Interviewer: A glutamate stands out at this site, projecting from a target helix toward the binder's arginines. The target is a HigA family addiction module antitoxin from Comamonadaceae, and the binder is an 84-residue minibinder.

Target: MTALHTPPHPGEVLREYLPVDMSVTEVALRIGVSRQAFSKLLNGKAGVSAEMACRLASALQTRAEFWLSLQQAFDLWQVRQSGLPKVQRLAGLAKQ

Starting design: SEDEAEARELMRALRRRIRQFFPELAAELDEEERRQLRDYLRVALRIARRRVERGGGGEYVREEIEKFMDEFFGIIAASLERAQ

Here is the predicted structure of the unmutated complex.
């Protein structure tokens, strides 16, 4: 089953930003993270934390918010695809 | 083939949509933000192309790619908003 409208995992987007001739190991070193952590992100096995988003923004000249928005969209889509059980509304003080 | 022709037309349509959309987003952006926007849009097109190639042609692919681009445009717009 292919869902072409699926928001990309941030790793899919990140692969399009990387220099063609730089190894994963060298990029991870320059960003200041372990190769293992960076590889997990590229392969969609880990999400982008706020710290990682800031490192990527500095290294790639993007906004950190770009990476976090990608992560948010992917996470929300993933939950919605799996379906939530019914959640009871909390009694609120929605009045004045 | 027909699928290949449809895929090429879809990609041309997406590029046209970006050309029409870019000025609207860019109007209030500074030079660095415009550069970032161009990069975000280039990446969106590269991903869309790969997904079109994976999915083949046809009406289903067109609808799915248009939804993808809508979502990606929303992500881009959200990331460019500034605290004032």
């Amino acid at each position: 089953m292919t869902a072409l409208h699926t928001p990309p995992h941030p790793g899919e987007v990140l692969r399009e930003y990387l220099p063609v001739d730089m190894s994963v190991t060298e990029v991870a070193l320059r960003i200041g993270v372990s190769r293992q952590a960076f590889s997990k992100l590229l392969n969609g096995k880990a999400g982008v934390s706020a710290e990682m988003a800031c490192r990527l923004a500095s290294a790639l000249q993007t906004r950190a918010e770009f990476w976090l928005s990608l992560q948010q969209a992917f996470d929300l889509w993933q939950v919605r695809q799996s379906g939530l059980p019914k959640v009871q509304r909390l009694a609120g003080l929605a009045k004045q | 083939s027909e699928d290949e022709a449809e895929a090429r037309e879809l990609m041309r349509a997406l590029r046209r949509r970006i050309r029409q959309f870019f000025p609207e987003l860019a109007a209030e952006l500074d030079e660095e933000e415009r550069r970032q926007l161009r990069d975000y849009l280039r990446v969106a097109l590269r991903i869309a192309r790969r997904r079109v190639e994976r999915g083949g042609g046809g009406e289903y692919v067109r609808e799915e790619i248009e939804k993808f681009m809508d979502e990606f445009f929303g992500i881009i717009a959200a990331s460019l908003e500034r605290a004032q």

How do they meet?

Designer: Binder helix 2 faces that glutamate, Glu16, along with the target's Glu12, Val13 and Thr62. Helix 3 covers the target's loop from Leu4 to Pro8 and its helix bearing Phe66 and Leu70. All structures and outcomes here are computed, not measured.

Interviewer: The starting design is the current lead. Does a design with Y40A and V61A at least equal it?

Designer: Yes, it is predicted to match it. Ala40 still touches target Phe66 but loses tyrosine's contact with Thr62 and hydrogen bond to the Arg63 backbone. Ala61 hardly reaches target Leu4, though binder Ile65 now does, which may compensate. Neither edit is kept.

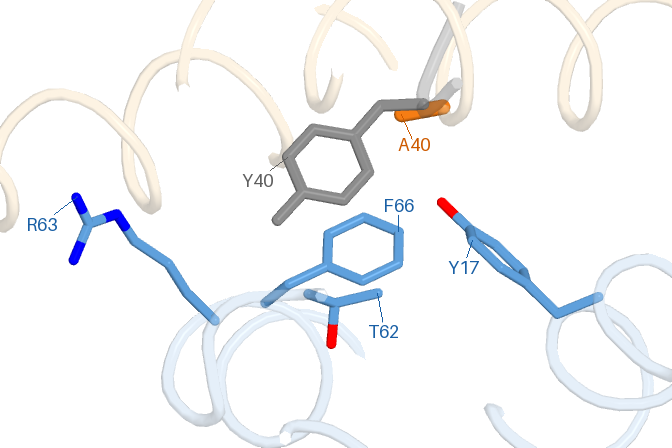
Y40A, with the old side chain gray, the new one orange, and target Tyr17, Thr62, Arg63 and Phe66 blue. Only one of the repeated predictions is pictured each time, with dashes for its possible hydrogen bonds; the text goes by what most predictions agree on, which may be fewer bonds.

Interviewer: Is complex formation favoured or disfavoured by I47H?

Designer: Strongly disfavoured, in the prediction. Ile47, on helix 2, rests against target Glu12, Val13 and Glu16. With histidine the binder cannot be placed reliably, so I can only infer that a polar ring fits this spot poorly.

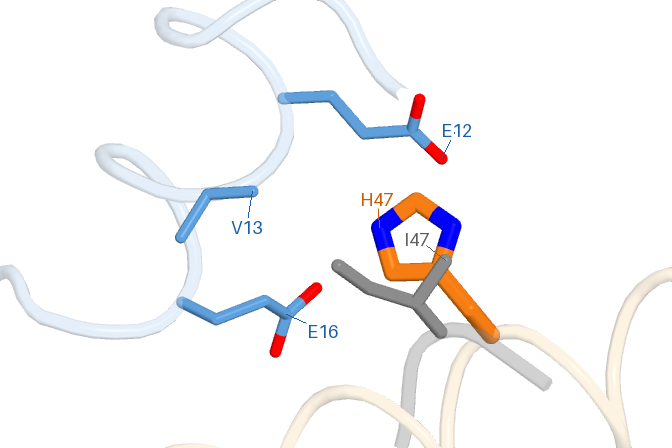
I47H laid onto the earlier pose, beside target Glu12, Val13 and Glu16.

Interviewer: Up, down or flat: predicted binding after E71P and R82N?

Designer: Far down. Pro71 keeps the contact with target Pro7 and adds Ala73, while Asn82 gains a hydrogen bond to target Glu65. But the binder shifts, and its Tyr40 leaves target Thr62 and the Arg63 backbone. Proline may distort helix 3, though this design doesn't separate the edits.

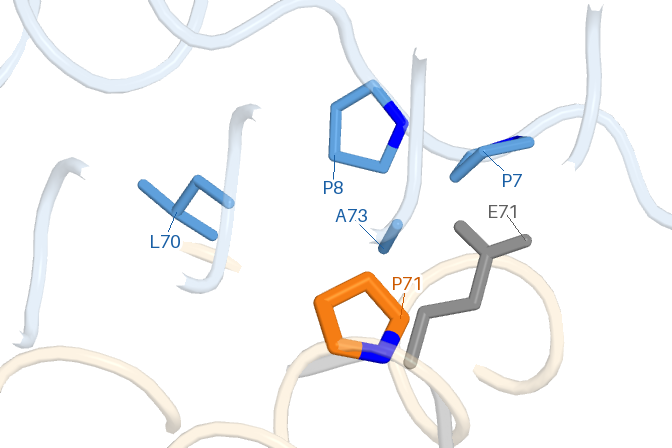
E71P, with the old binder laid onto the new pose, near target Pro7, Pro8, Leu70 and Ala73.

Interviewer: Is F68A likely to reinforce the interaction?

Designer: No, it is expected to undermine it badly. Phe68, on helix 3, lies against target His5 and Pro8, whereas alanine makes no lasting contact. That loop seems to need the broad surface of the ring.

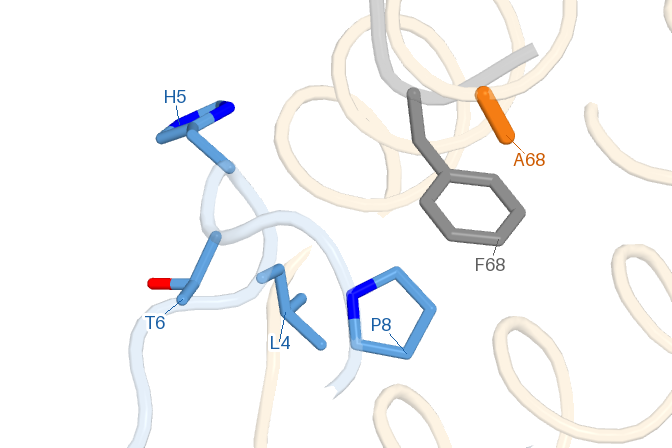
F68A beside target Leu4, His5, Thr6 and Pro8.

Interviewer: What affinity change is expected for I47W?

Designer: A large predicted decrease. Trp47 reaches target Pro8 and hydrogen-bonds to Glu12, but gives up isoleucine's packing on Val13 and Glu16. Binder Arg51 also loses its salt bridge to target Glu12. Despite new contacts at target Tyr17, the ring is probably too bulky here.

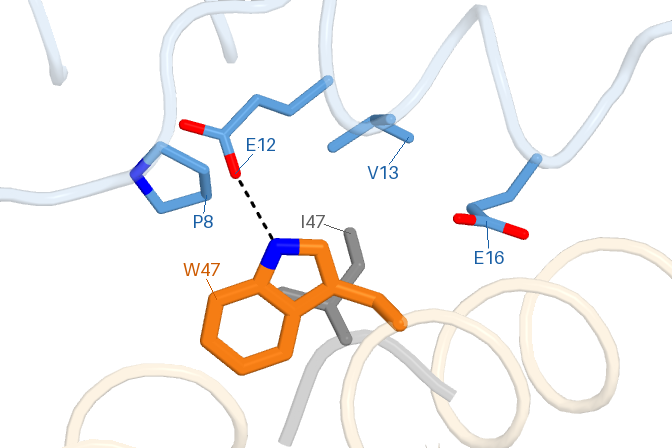
I47W among target Pro8, Glu12, Val13 and Glu16.

Interviewer: I need something at least as good as the current lead. Does G55F clear that bar?

Designer: Yes, and it is predicted to surpass it. Gly55, on helix 2, has no stable contact, while phenylalanine reaches target Leu4. Covering that leucine plausibly helps, as may replacing a flexible glycine in a helix. Binder Asp39 and Val43 also pick up target Tyr17 and Val13, respectively. This becomes the current lead.

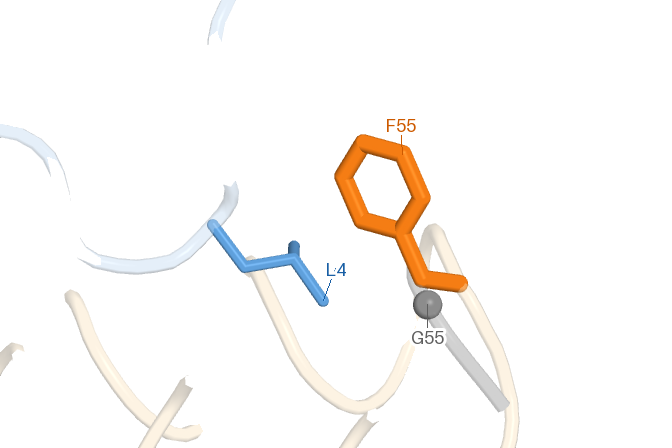
G55F beside target Leu4.

Interviewer: Do D39Q and S79M favour or disfavour the complex?

Designer: Neither; predicted formation is about the same. Gln39 touches target Tyr17 as aspartate does. Met79 keeps serine's contacts with target Glu65 and Phe66, adding packing and a backbone hydrogen bond to Arg63. The extra contacts bring no evident benefit, and the current lead stays.

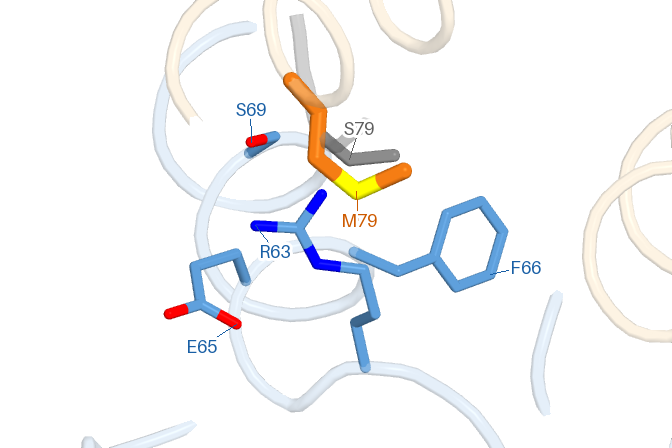
S79M near target Arg63, Glu65, Phe66 and Ser69.

Interviewer: With E71P alone on the current lead, is modelled binding up, down or flat?

Designer: Down. Glu71 touches target Pro7, but proline holds no contact, and binder Val43 and Phe72 both lose target Val13. Proline lacks the backbone hydrogen that a helix uses, so a disturbed helix 3 would fit both designs containing it.

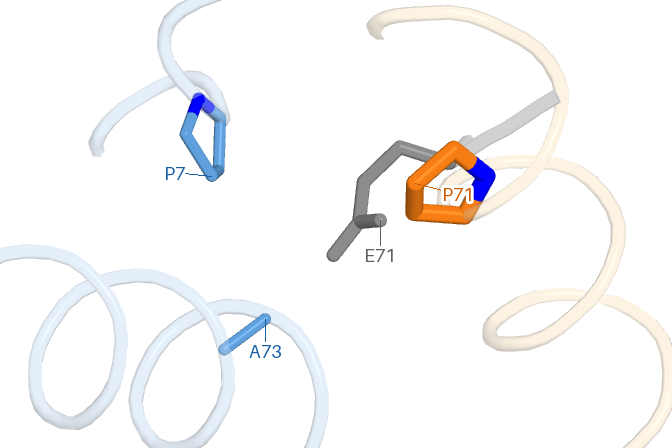
E71P near target Pro7 and Ala73.

Interviewer: Are R46Y and I47F likely to reinforce the interaction?

Designer: No, they are predicted to weaken it severely. In the current lead, Arg46 lies against target Glu16, and Ile47 against target Glu12 and Val13. The new design has no trustworthy pose. Crowding by a ring at 47 would echo the earlier results, but losing arginine's charge could matter too.

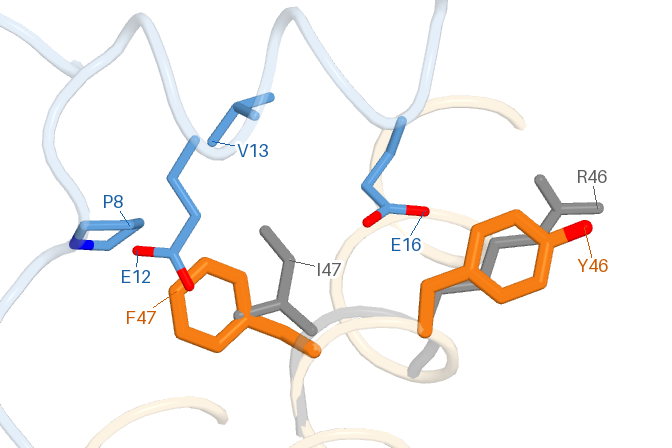
R46Y and I47F laid onto the earlier pose, with target Pro8, Glu12, Val13 and Glu16.

Interviewer: What is the expected affinity change for I47V?

Designer: None to speak of. Valine keeps isoleucine's contacts with target Glu12 and Val13, although some packing elsewhere on helix 2 slips. A compact, branched hydrophobic side chain appears sufficient. The current lead retains Ile47.

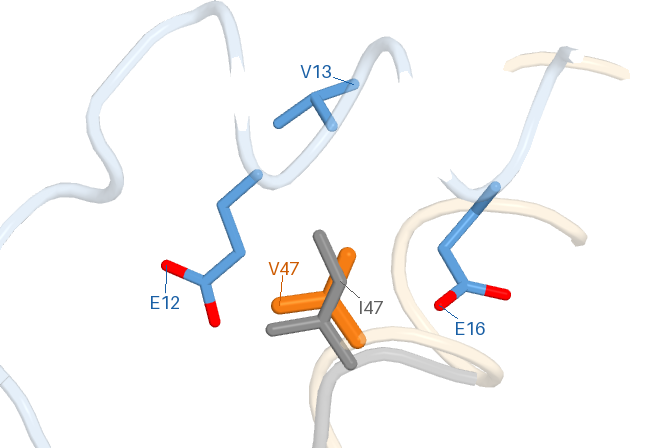
I47V beside target Glu12, Val13 and Glu16.

Interviewer: Does a design with E33I and R50Y measure up to the current lead?

Designer: No, it is predicted to fall far short. Binder Glu33 only grazes target Arg63, while Arg50 forms a salt bridge with target Glu16. Losing that charge pair is the likelier cause, but with paired edits and no dependable pose, that remains an inference.

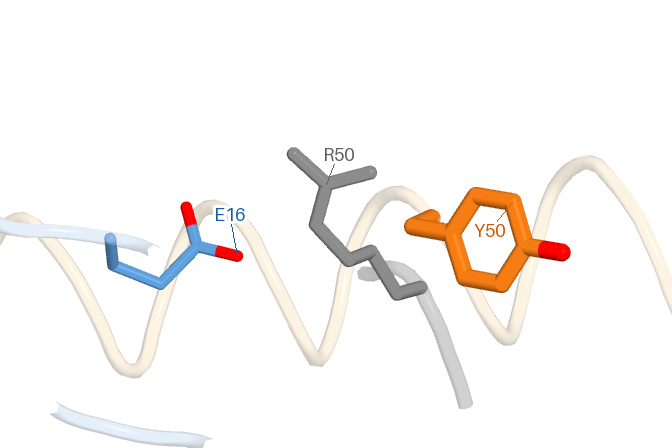
R50Y laid onto the earlier pose, beside target Glu16.

Interviewer: Is complex formation favoured or disfavoured by F55I with V61T?

Designer: Neither, as modelled. Phe55 and Val61 both touch target Leu4, and neither replacement does so steadily. Binder hydrogen bonds to the target's Leu4 backbone and His5 also go. The contacts don't explain this tolerance, which cautions against crediting Phe55's benefit wholly to packing. The current lead stays.

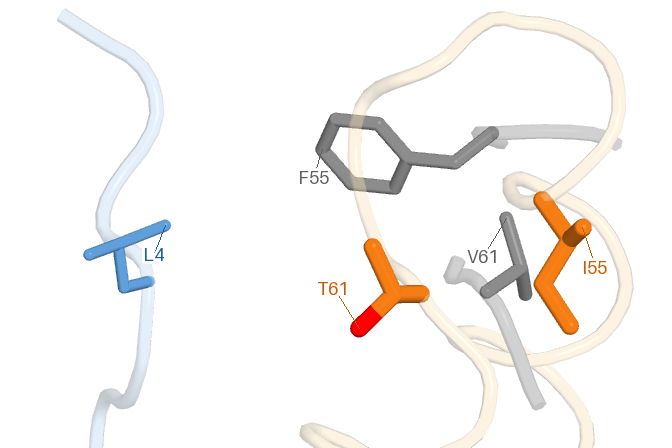
F55I and V61T beside target Leu4.

Interviewer: Up, down or flat after L80Y?

Designer: Predicted binding is flat. Leucine and tyrosine at this helix 3 position both lean on target Arg63, and the ring adds no new contact. The edit is not adopted from this design.

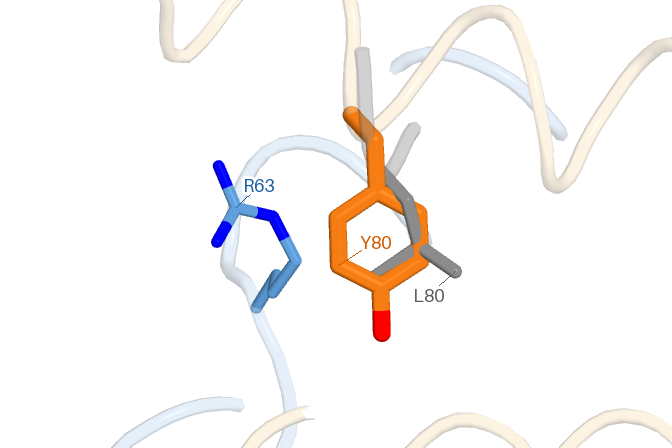
L80Y beside target Arg63.

Interviewer: Would E64I with F72Y reinforce the interaction?

Designer: No, the prediction has it heavily undermined. Ile64 still touches target Leu4 and His5 but cannot make glutamate's hydrogen bond to His5. Tyr72 touches target Phe66 and Leu70 but loses Pro8 and Val13, perhaps because its hydroxyl suits that nonpolar patch poorly. Either edit could be responsible.

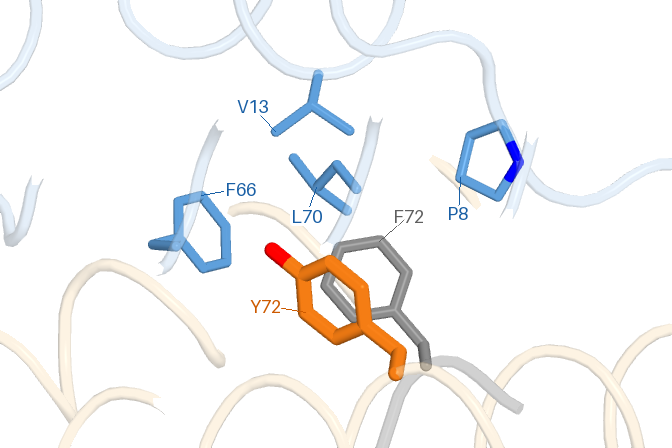
F72Y among target Pro8, Val13, Phe66 and Leu70.

Interviewer: How should affinity change with Y40F and R50N?

Designer: A large decrease is expected. Phe40 loses the hydrogen bond to the target's Arg63 backbone while adding contact with Tyr17. Asn50 replaces the salt bridge to target Glu16 with a neutral hydrogen bond. Since the design containing Y40A tolerates losing the hydroxyl, I suspect the missing charge at 50.

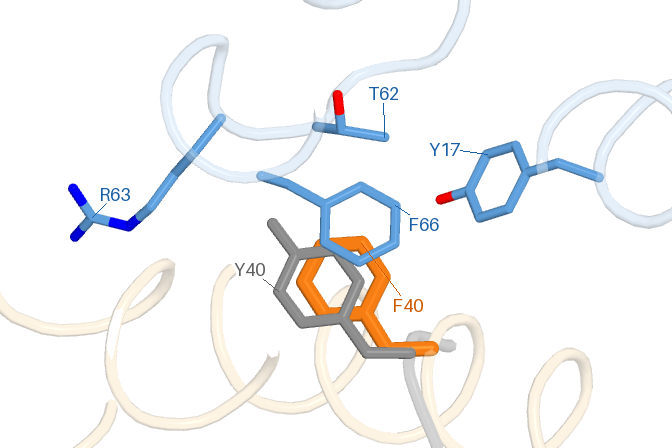
Y40F near target Tyr17, Thr62, Arg63 and Phe66.

Interviewer: Is a design with E71Q and L80Y at least as good as the current lead?

Designer: Yes, and it is predicted to be better. Gln71 only brushes target His5, Thr6 and Pro7, where glutamate rests on Pro7, and Tyr80 stays against target Arg63. Binder Glu64 gains hydrogen bonds to the target's Leu4 and His5 backbone, and binder Ser79 gains a backbone hydrogen bond to target Ser69. L80Y alone is neutral, which points to E71Q or the combination, perhaps by letting the loop settle. Both edits join G55F in the current lead.

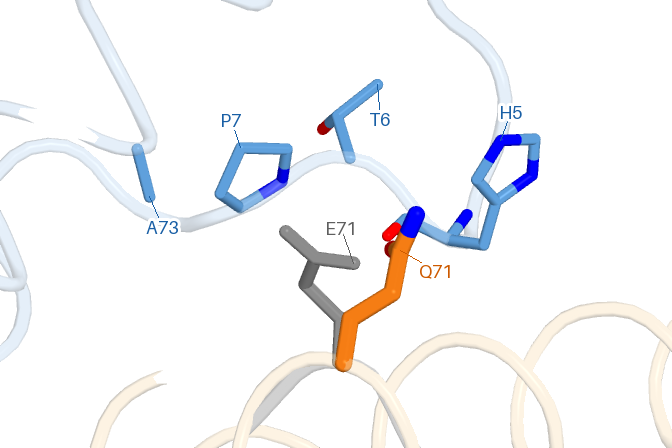
E71Q near target His5, Thr6, Pro7 and Ala73.

Interviewer: Do F55Y and E64F favour or disfavour complex formation?

Designer: They are predicted to disfavour it strongly. Tyr55 still covers target Leu4. Phe64 touches that leucine too, but loses glutamate's hydrogen bonds to the loop backbone and to target His5, which binder Phe68 also leaves. The lost polar anchor is the probable cause, though the edits aren't separated.

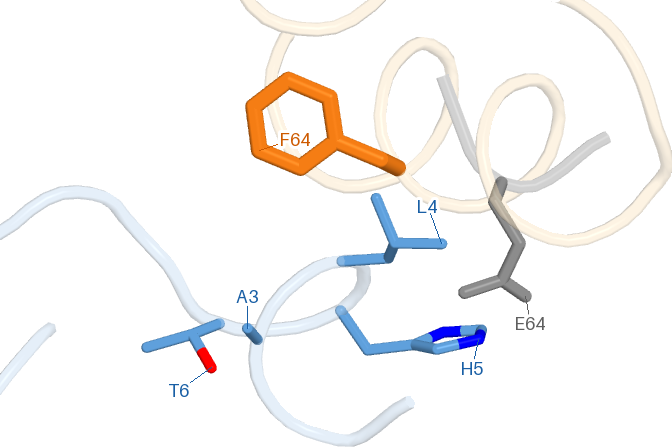
E64F beside target Ala3, Leu4, His5 and Thr6.

Interviewer: Is computed binding up, down or flat with Y60E and F72M?

Designer: Flat. Tyr60 scarcely meets target Leu4, and Glu60 has no persistent contact. Met72 keeps target Pro8 but drops Val13, Phe66 and Leu70. Those losses don't explain the unchanged outcome, though a flexible nonpolar side chain may be an adequate substitute. Neither edit is kept.

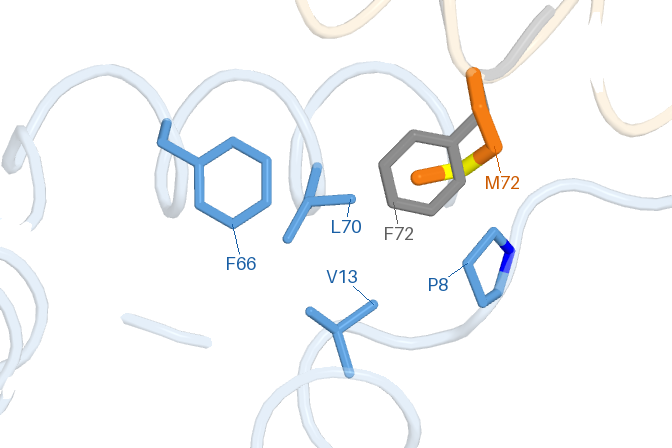
F72M among target Pro8, Val13, Phe66 and Leu70.

Interviewer: Which design is best overall?

Designer: The one carrying G55F, E71Q and L80Y. It is predicted to bind better than the start, and its interface is modelled with confidence.

Final design: SEDEAEARELMRALRRRIRQFFPELAAELDEEERRQLRDYLRVALRIARRRVERFGGGEYVREEIEKFMDQFFGIIAASYERAQ

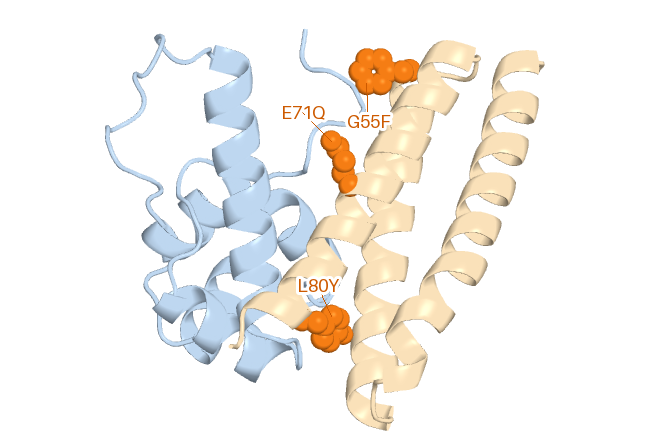
The final complex, with the target pale blue, the binder pale orange, and the G55F, E71Q and L80Y side chains as orange spheres.

Interviewer: What does this target want from a binder?

Designer: On helix 2, the predictions favour isoleucine or valine at 47 against target Val13, surrounded by positive charge: binder Arg46 and Arg50 for target Glu16, and binder Arg51 for target Glu12. On helix 3, they favour Phe68 against target His5 and Pro8, Glu64 hydrogen-bonding to that same loop, and nonpolar phenylalanine or methionine at 72. The evidence for 46, 50, 64 and 72 comes from paired edits, and for 51 from contacts alone.

They also prefer phenylalanine to glycine at 55, and Gln71 together with Tyr80, while binder positions 39, 40, 60, 61 and 79 appear more forgiving. They argue against rings at 47, alanine at 68 and proline at 71, and probably against removing the charge at 50 or putting a hydrophobic side chain at 64.